# Substitutions in a nanobody against a helix-turn-helix regulator

The starting design is a 116-residue nanobody modelled against a helix-turn-helix transcriptional regulator from Eubacteriales. Every structure and outcome here comes from computational prediction of the interface, not from measurement.

Starting nanobody: QVQLQESGGGLVQAGGSLRLSCAASGNISSFIFIGWYRQAPGKEREFVAGILFELPRQADSVKGRFTISRDNAKNTVYLQMNSLKPEDTAVYYCAALEPGQPDFYWGQGTQVTVSS

Target: MRYYEKIREIREDRGYTQQQIADILCVGQRTYSDYESGKTRIPLESAMLLARFYNVSLDYLVGITECAYPYPKTK

In silico complex, binder last:
């Protein structure tokens, strides 16, 4: 599974639309759709915001781990 | 549950300034996002400016002209709009996102009209 396919899977499992996530990232829906299809590489800052929004580790977001439990956070 | 009330819209000449206010019923310091979107006739709603995870952000089309700020004691966010252009004509919506909520809260909107 490619990392952008994992990102799409998490959004769908959580019940969010692409428009809702695009709004959170302050981008257009078309831009966000390109992130999920791999047409455009998602910026690291946007991936960090998604991990924070979903309350998961960045590793989980991109599919490096199956553990959804977040690491302890710095302040 | 969260209520948002915009004010400060109106008619202004190009090059002029306007300040929008959005009063929130909740504690705005706890929001993931609070800020402004706009929608011109026949166009999709677009991001204007906001505070996301405590960081101010602005759309490229308004950078250098619009300034976002908030007053946590008054639960109010402000959009200072300078050097207004006819292209800025739109309904401006206050928007907010609480932790753990899937949807934005939206205000009713306030009309901004910029005449040439």
């Amino acid at each position: 599974m490619r990392y952008y396919e994992k990102i799409r899977e998490i959004r769908e499992d959580r019940g969010y639309t692409q428009q809702q996530i695009a709004d959170i990232l302050c981008v257009g829906q078309r831009t966000y759709s390109d992130y999920e299809s791999g047409k455009t590489r998602i910026p690291l800052e946007s991936a960090m915001l998604l991990a924070r929004f979903y309350n998961v580790s960045l590793d989980y977001l991109v599919g490096i781990t199956e553990c959804a439990y977040p690491y302890p956070k710095t302040k | 549950q969260v209520q948002l009330q915009e004010s400060g819209g109106g008619l202004v000449q190009a090059g002029g300034s306007l300040r929008l206010s959005c009063a929130a019923s909740g504690n705005i310091s706890s929001f993931i996002f609070i800020g402004w979107y706009r929608q011109a006739p026949g166009k999709e709603r677009e991001f204007v400016a906001g505070i996301l995870f405590e960081l101010p952000r602005q759309a490229d089309s308004v950078k250098g002209r619009f300034t976002i700020s908030r007053d946590n004691a008054k639960n109010t966010v402000y959009l200072q709009m300078n050097s207004l252009k006819p292209e800025d004509t739109a309904v401006y919506y206050c928007a907010a996102l609480e932790p753990g909520q899937p949807d934005f809260y939206w205000g009713q909107g306030t009309q901004v009209t910029v005449s040439s």

Numbering is sequential along each chain, with no antibody numbering scheme. Both chains have a Phe53.

In CDR1, binder Ile32 rests on target Phe53. In CDR2, binder Leu52 and Phe53 cover target Leu49, and Phe53 also reaches target Arg52. In CDR3, Leu97 packs against target Ile24 and Phe53, Phe104 lies on target Asp23 and Ile24, and Asp103 and the Pro102 backbone hydrogen-bond to target Gln20. From the framework, Tyr37 hydrogen-bonds to the backbone of target Asp23, Arg45 forms a salt bridge with that aspartate, and Phe47 sits on target Cys26.

Each candidate is made from the current lead, initially this design, and compared with it.

## Candidate 1: R57M

Problem: Binder Arg57, in CDR2, only grazes target Leu25, Cys26 and Leu49. What happens with methionine?

Solution: The candidate ranks worse and is set aside. No reliable pose emerges, so there are no contacts to explain the result.

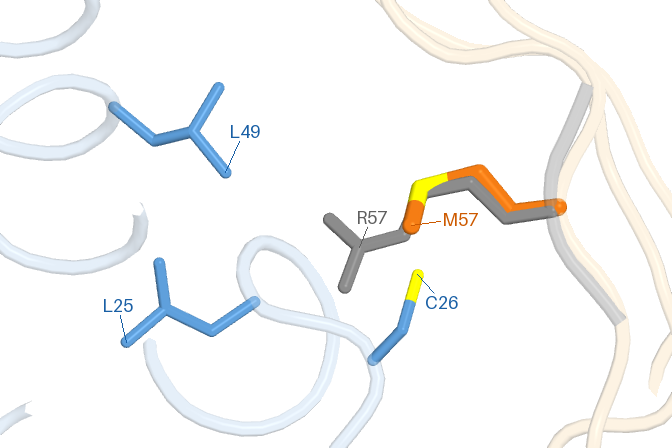
R57M is laid onto the earlier design's pose near target Leu25, Cys26 and Leu49, with the old side chain gray, the new one orange and target residues blue. Here and below, any dashes link polar atoms that lie close in one sampled model; the text follows the consensus of the predictions, so the two can differ.

## Candidate 2: F33W

Problem: Binder Phe33, in CDR1, brushes target Cys26. How does the larger tryptophan fare?

Solution: Predicted affinity increases greatly, and this becomes the current lead. The pose shifts, and Trp33 packs on target Ile24. Binder Tyr37 gains a hydrogen bond to target Asp23, binder Glu54 a salt bridge with target Arg52, and binder Leu55 contact with target Leu49. The broad indole probably finds a hydrophobic seat on the helix, settling the binder where other side chains can engage.

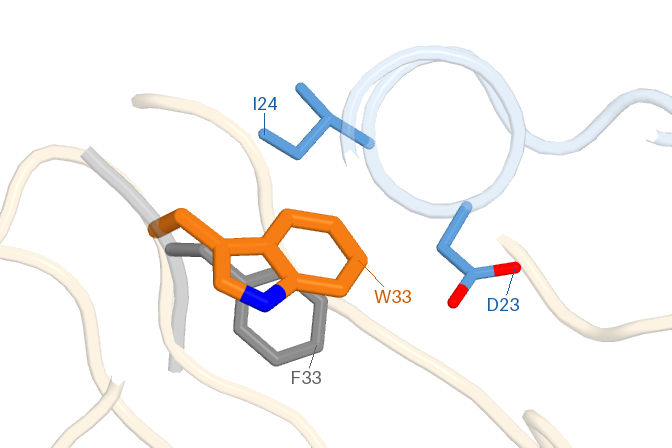
F33W is shown near target Asp23 and Ile24, with the old binder laid onto the new pose.

## Candidate 3: A59G

Problem: Binder Ala59, in CDR2, lies at the fringe of target Cys26. Does removing its methyl group matter?

Solution: The candidate scores below the current lead and is dropped. Gly59 is just as peripheral, but binder Leu55 loses contact with target Leu49. Glycine may loosen the segment that positions that leucine.

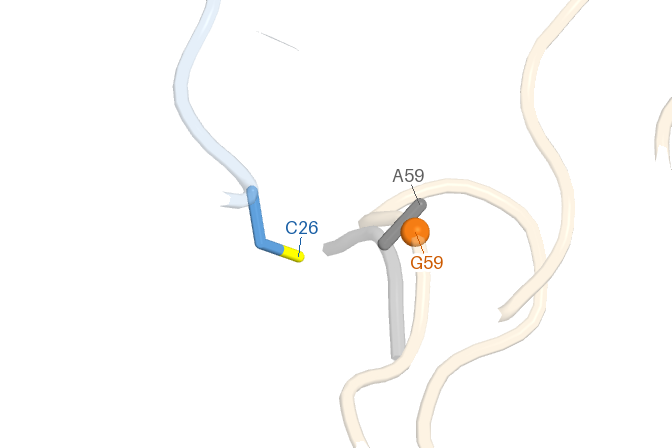
A59G is shown beside target Cys26.

## Candidate 4: R57M

Problem: In the Trp33 lead, binder Arg57 hydrogen-bonds to the backbone of target Leu25, packs on Cys26 and forms a salt bridge with Glu45. What does methionine do in this setting?

Solution: It outperforms the current lead in silico and is carried forward. Met57 gives up the polar bonds and packs on target Leu25 and Cys26, while binder Leu97 gains contact with target Ile24. A flexible nonpolar chain seems to suit this patch, but only in the pose that Trp33 establishes, since the same substitution ranks worse with Phe33.

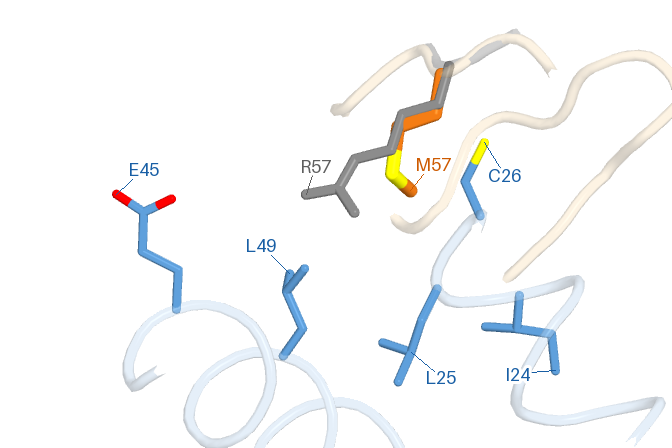
R57M is shown among target Ile24, Leu25, Cys26, Glu45 and Leu49.

## Candidate 5: Q101E

Problem: Binder Gln101, in CDR3, skims target Tyr16. What is the effect of a negative charge?

Solution: The ranking is essentially unchanged, so Gln101 stays. Glu101 is equally marginal to Tyr16, and its charge apparently finds no partner.

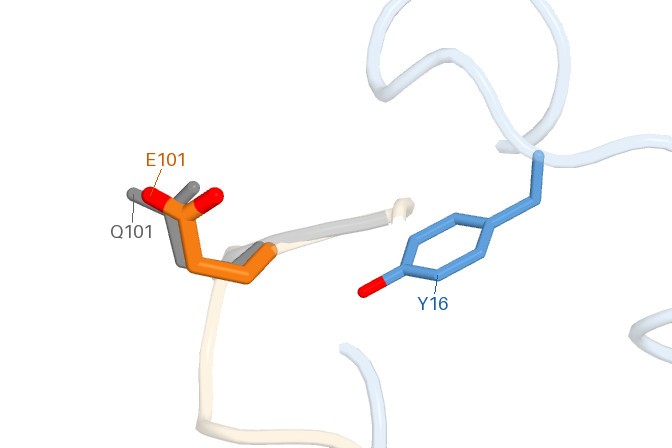
Q101E is shown near target Tyr16.

## Candidate 6: F53Y

Problem: Binder Phe53, in CDR2, packs against target Arg52 and Phe53. What follows from adding a hydroxyl?

Solution: Predicted affinity decreases sharply, and phenylalanine is retained. Tyr53 still lies on target Arg52 and hydrogen-bonds to its backbone, but leaves target Phe53, which binder Leu52 now contacts. Binder Glu54 loses its salt bridge to target Arg52, and binder Leu55 and Leu97 lose target Leu49 and Ile24, respectively. Satisfying the polar group probably pulls CDR2 out of a better arrangement.

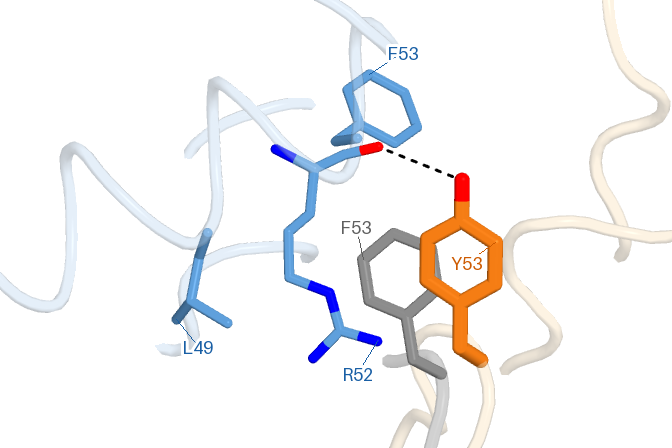
F53Y is shown with target Leu49, Arg52 and Phe53.

## Candidate 7: Q101K

Problem: Binder Gln101 still makes only glancing contact with target Tyr16. How does a positive charge compare?

Solution: The candidate scores about level with the current lead and is not adopted. Lys101 hardly meets Tyr16 either. Indifference to both charges suggests a side chain that mostly faces solvent.

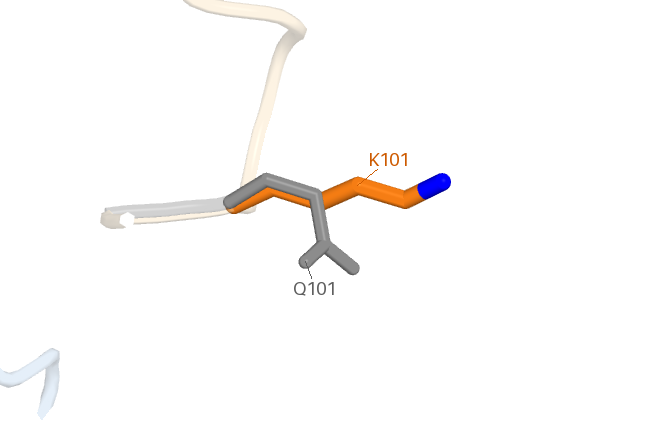
Q101K is shown with no target residue close enough to be drawn.

## Candidate 8: P102T

Problem: Binder Pro102, in CDR3, packs on target Gly15 and Tyr16, and its backbone hydrogen-bonds to target Gln20. What does threonine change?

Solution: Predicted affinity holds about steady, and proline remains. Thr102 keeps the packing but trades the Gln20 bond for one to the backbone of target Arg14. The backbone of binder Gln101 gains a hydrogen bond to target Tyr16, while binder Leu97 loses target Ile24. The gains and losses appear to cancel.

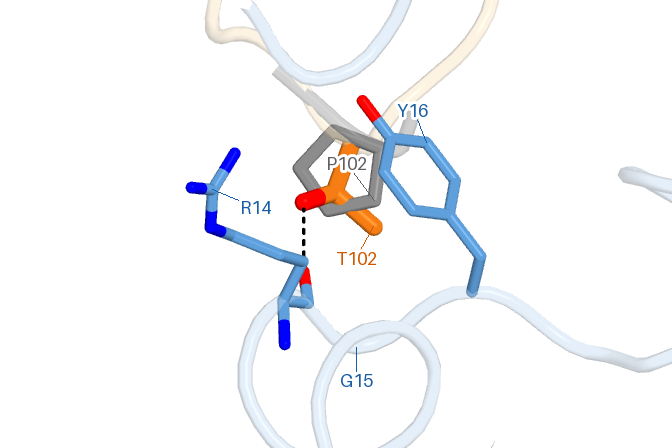
P102T is shown with target Arg14, Gly15 and Tyr16.

## Candidate 9: Q58Y

Problem: Binder Gln58, in CDR2, scarcely reaches target Cys26. How does an aromatic ring do here?

Solution: It underperforms in silico and is discarded. Tyr58 remains at the margin of Cys26, while binder Phe104 replaces Leu97 against target Ile24. The ring seems to add bulk without useful packing, though the contacts give no clear cause.

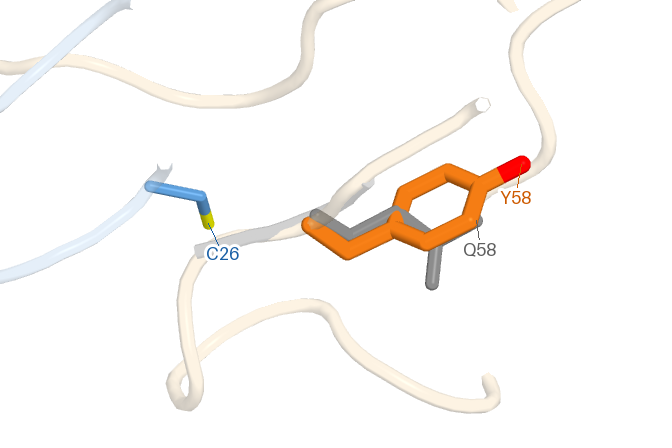
Q58Y is shown beside target Cys26.

## Candidate 10: W33H

Problem: Binder Trp33 packs on target Ile24. What happens with histidine, another nitrogen-containing aromatic?

Solution: The candidate ranks far worse, so tryptophan stays. The complex cannot be modelled with confidence. Since phenylalanine also trails tryptophan, the position probably needs a large hydrophobic surface, which the small, polar imidazole lacks.

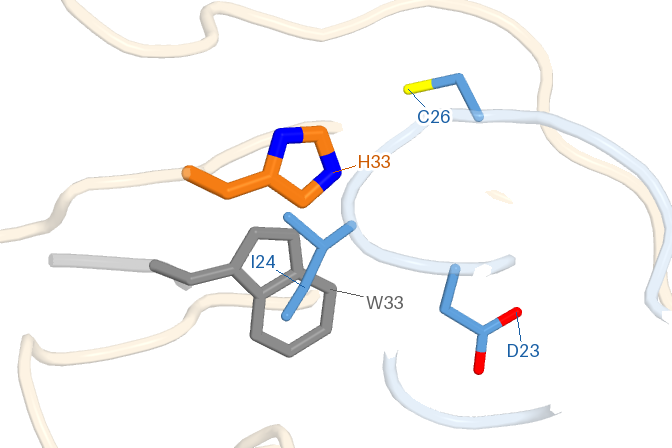
W33H is shown near target Asp23, Ile24 and Cys26.

## Candidate 11: I32P

Problem: Binder Ile32, in CDR1, rests on target Phe53. What does proline do there?

Solution: There is no appreciable change in rank, and Ile32 is kept. Pro32 packs on the same ring, suggesting that either nonpolar shape can supply this contact.

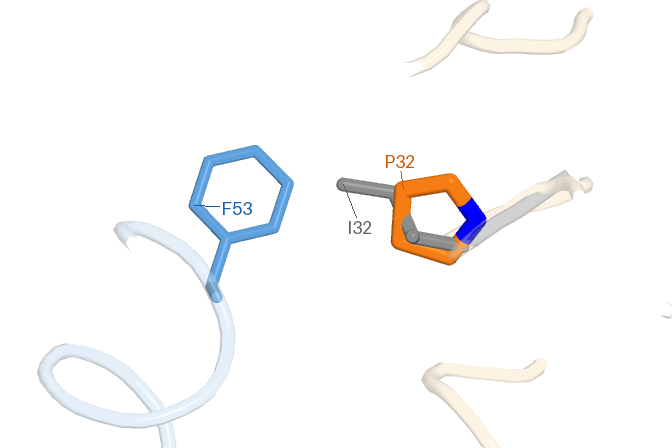
I32P is shown against target Phe53.

## Candidate 12: L97Q

Problem: Binder Leu97, in CDR3, packs against target Ile24 and Phe53. How does glutamine, similar in size but polar, compare?

Solution: It scores far below the current lead and is rejected. Gln97 keeps contact with target Phe53 and hydrogen-bonds to Tyr16, but leaves Ile24. The new bond probably cannot repay the cost of burying an amide among hydrophobic side chains.

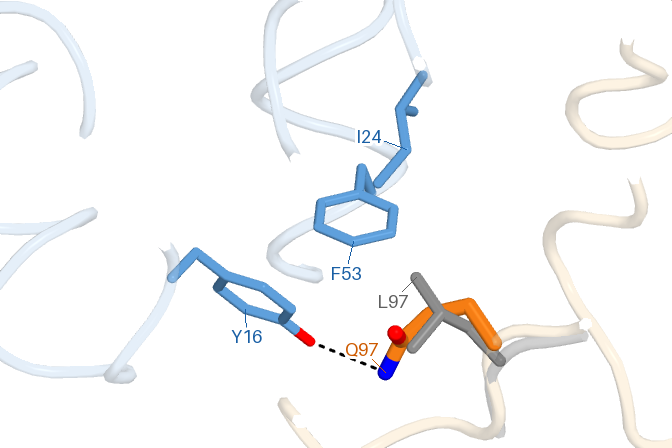
L97Q is shown with target Tyr16, Ile24 and Phe53.

## Candidate 13: Q58E

Problem: Binder Gln58 sits at the edge of target Cys26. What happens when its amide becomes a carboxylate?

Solution: Predicted affinity increases, making this the current lead. Glu58 has the same faint contact with Cys26, so direct interactions do not explain the gain. A longer-range electrostatic or conformational effect is possible.

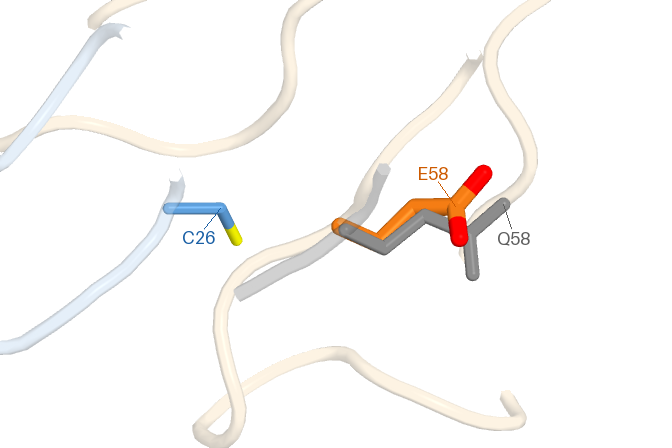
Q58E is shown beside target Cys26.

## Candidate 14: P102K

Problem: Binder Pro102 lies on target Gly15 and Tyr16, with a backbone hydrogen bond to Gln20. How does a long, charged lysine fare?

Solution: The two designs rank about equally, and the current lead stands. Lys102 retains only the packing on Tyr16. As with threonine, the binder Gln101 backbone bonds to target Tyr16 and binder Leu97 loses target Ile24. This end of CDR3 seems to have several comparable arrangements.

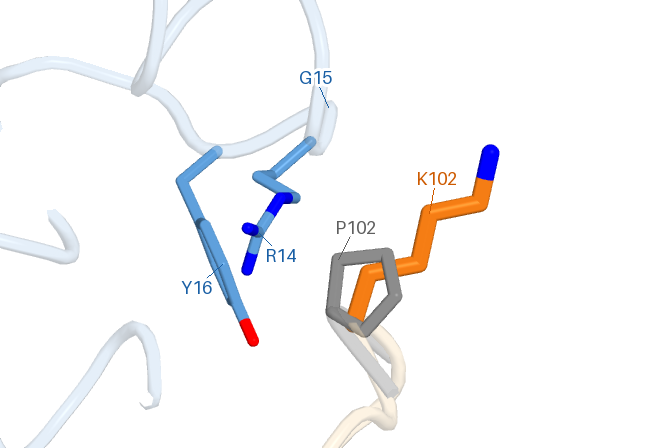
P102K is shown with target Arg14, Gly15 and Tyr16.

## Candidate 15: L97R

Problem: Binder Leu97 contacts target Ile24 and Phe53. What does arginine do in its place?

Solution: The candidate underperforms badly in silico and is not kept. It yields no trustworthy pose. A long, charged side chain probably suits this hydrophobic site no better than glutamine does.

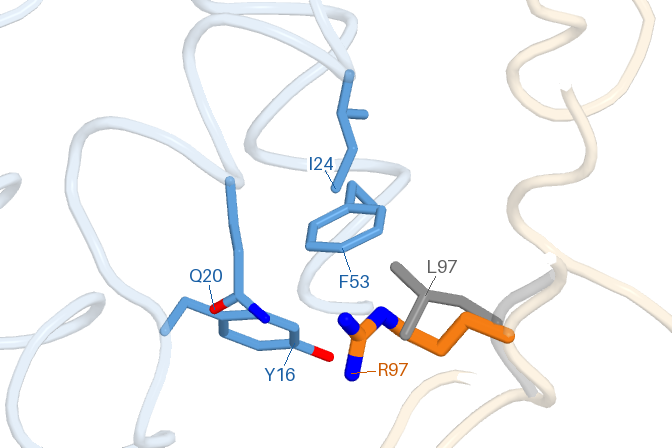
L97R is laid onto the earlier design's pose near target Tyr16, Gln20, Ile24 and Phe53.

## Candidate 16: Q101G

Problem: Binder Gln101 only brushes target Tyr16. What if its side chain is removed altogether?

Solution: The candidate ranks better and takes over as the current lead. Gly101 remains marginal to Tyr16, and binder Phe53 and Leu97 lose contact with target Leu49 and Ile24, respectively. These changes do not account for the gain. Glycine may permit a more comfortable CDR3 turn than glutamine, glutamate or lysine allows.

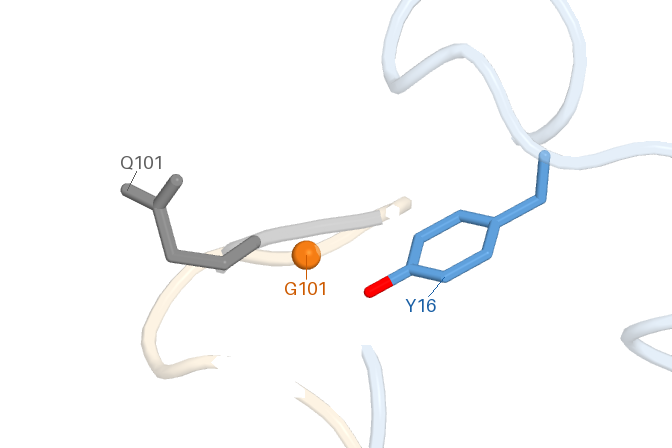
Q101G is shown near target Tyr16.

## Candidate 17: L97F

Problem: Binder Leu97 now packs against target Tyr16 and Phe53. How does phenylalanine fare between these aromatic residues?

Solution: Predicted affinity decreases steeply, and leucine remains. No dependable pose is found. Together with the glutamine and arginine results, this suggests that the site needs both nonpolar character and the right shape, and that a rigid ring is too bulky.

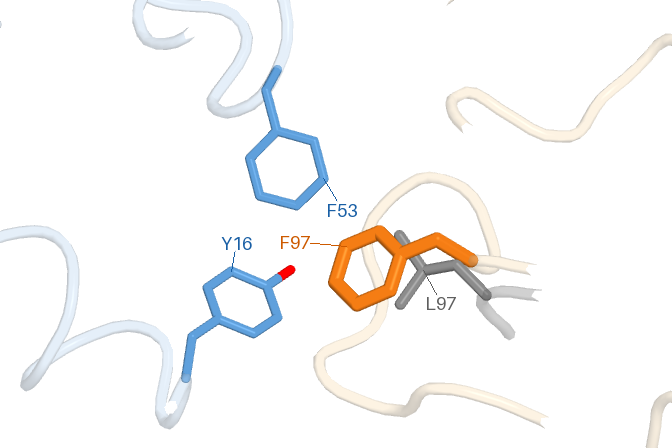
L97F is shown with target Tyr16 and Phe53.

## Candidate 18: F53E

Problem: Binder Phe53 lies against target Arg52 and Phe53. What happens with glutamate next to that arginine?

Solution: The candidate scores below the current lead and is set aside. Glu53 packs on target Arg52 and forms a salt bridge with it, but binder Glu54 loses its own. Binder Leu52 takes over the contact with target Phe53, the binder Gly101 backbone bonds to target Tyr16, and binder Met57 loses target Leu25. The likely cost is giving up aromatic packing merely to relocate a salt bridge.

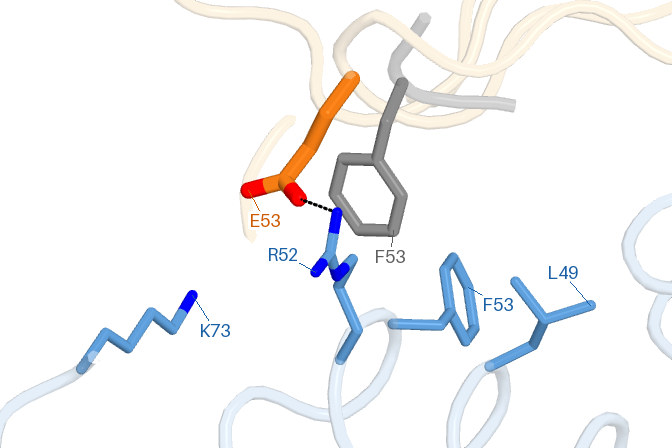
F53E is shown with target Leu49, Arg52, Phe53 and Lys73.

## Candidate 19: E58D

Problem: Binder Glu58 grazes target Cys26. How does the shorter aspartate compare?

Solution: It ranks worse, so Glu58 is kept. Asp58 touches Cys26 just as lightly, leaving the difference unexplained by contacts. Negative charge alone is evidently insufficient, and reach or backbone preference may matter.

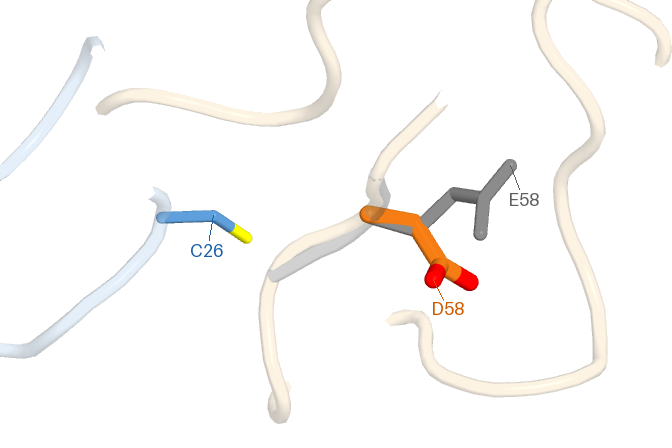
E58D is shown beside target Cys26.

## The resulting design

The best design overall is candidate 16, carrying F33W/R57M/Q58E/Q101G. It ranks far better than the starting design, and its interface is predicted with confidence.

Final nanobody: QVQLQESGGGLVQAGGSLRLSCAASGNISSFIWIGWYRQAPGKEREFVAGILFELPMEADSVKGRFTISRDNAKNTVYLQMNSLKPEDTAVYYCAALEPGGPDFYWGQGTQVTVSS

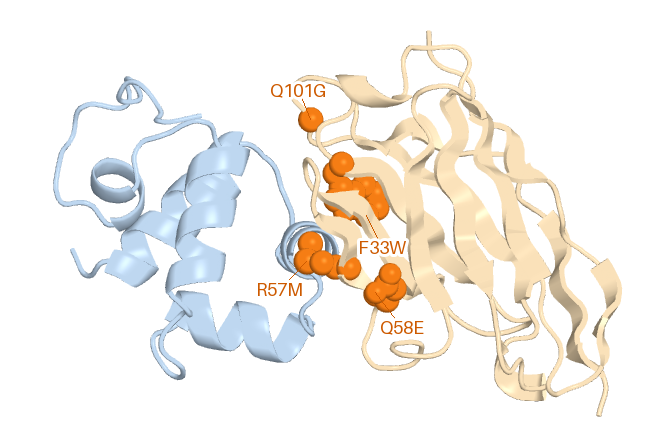
The final complex is shown with the target pale blue, the binder pale orange and the side chains that differ from the start as orange spheres.

## What this target wants from a binder

The predictions favor close nonpolar packing on the helical surface formed by target Ile24, Leu25, Leu49 and Phe53. At binder position 33 they favor tryptophan against target Ile24, and at 97 leucine against target Tyr16 and Phe53. Binder position 53 does best with phenylalanine against target Arg52 and Phe53. With Trp33 present, methionine at 57 is preferred over arginine for covering target Leu25 and Cys26.

Around these, binder Leu52 and Leu55 cover target Leu49, and binder Phe47 rests on target Asp23 and Cys26. Polar support comes from binder Glu54 pairing with target Arg52, binder Tyr37 bonding to target Asp23, and the binder Pro102 backbone bonding to target Gln20. None of the side chains at 37, 47, 52, 54 or 55 is varied, so their importance is inferred from the model.

At the binder's periphery, the predictions favor glutamate at 58, alanine over glycine at 59, and glycine at 101. Position 32 tolerates proline, and 102 tolerates threonine or lysine. They disfavor smaller rings at 33, polar or bulkier replacements at 97, and polar groups at 53, even where the substitution makes a new hydrogen bond or salt bridge.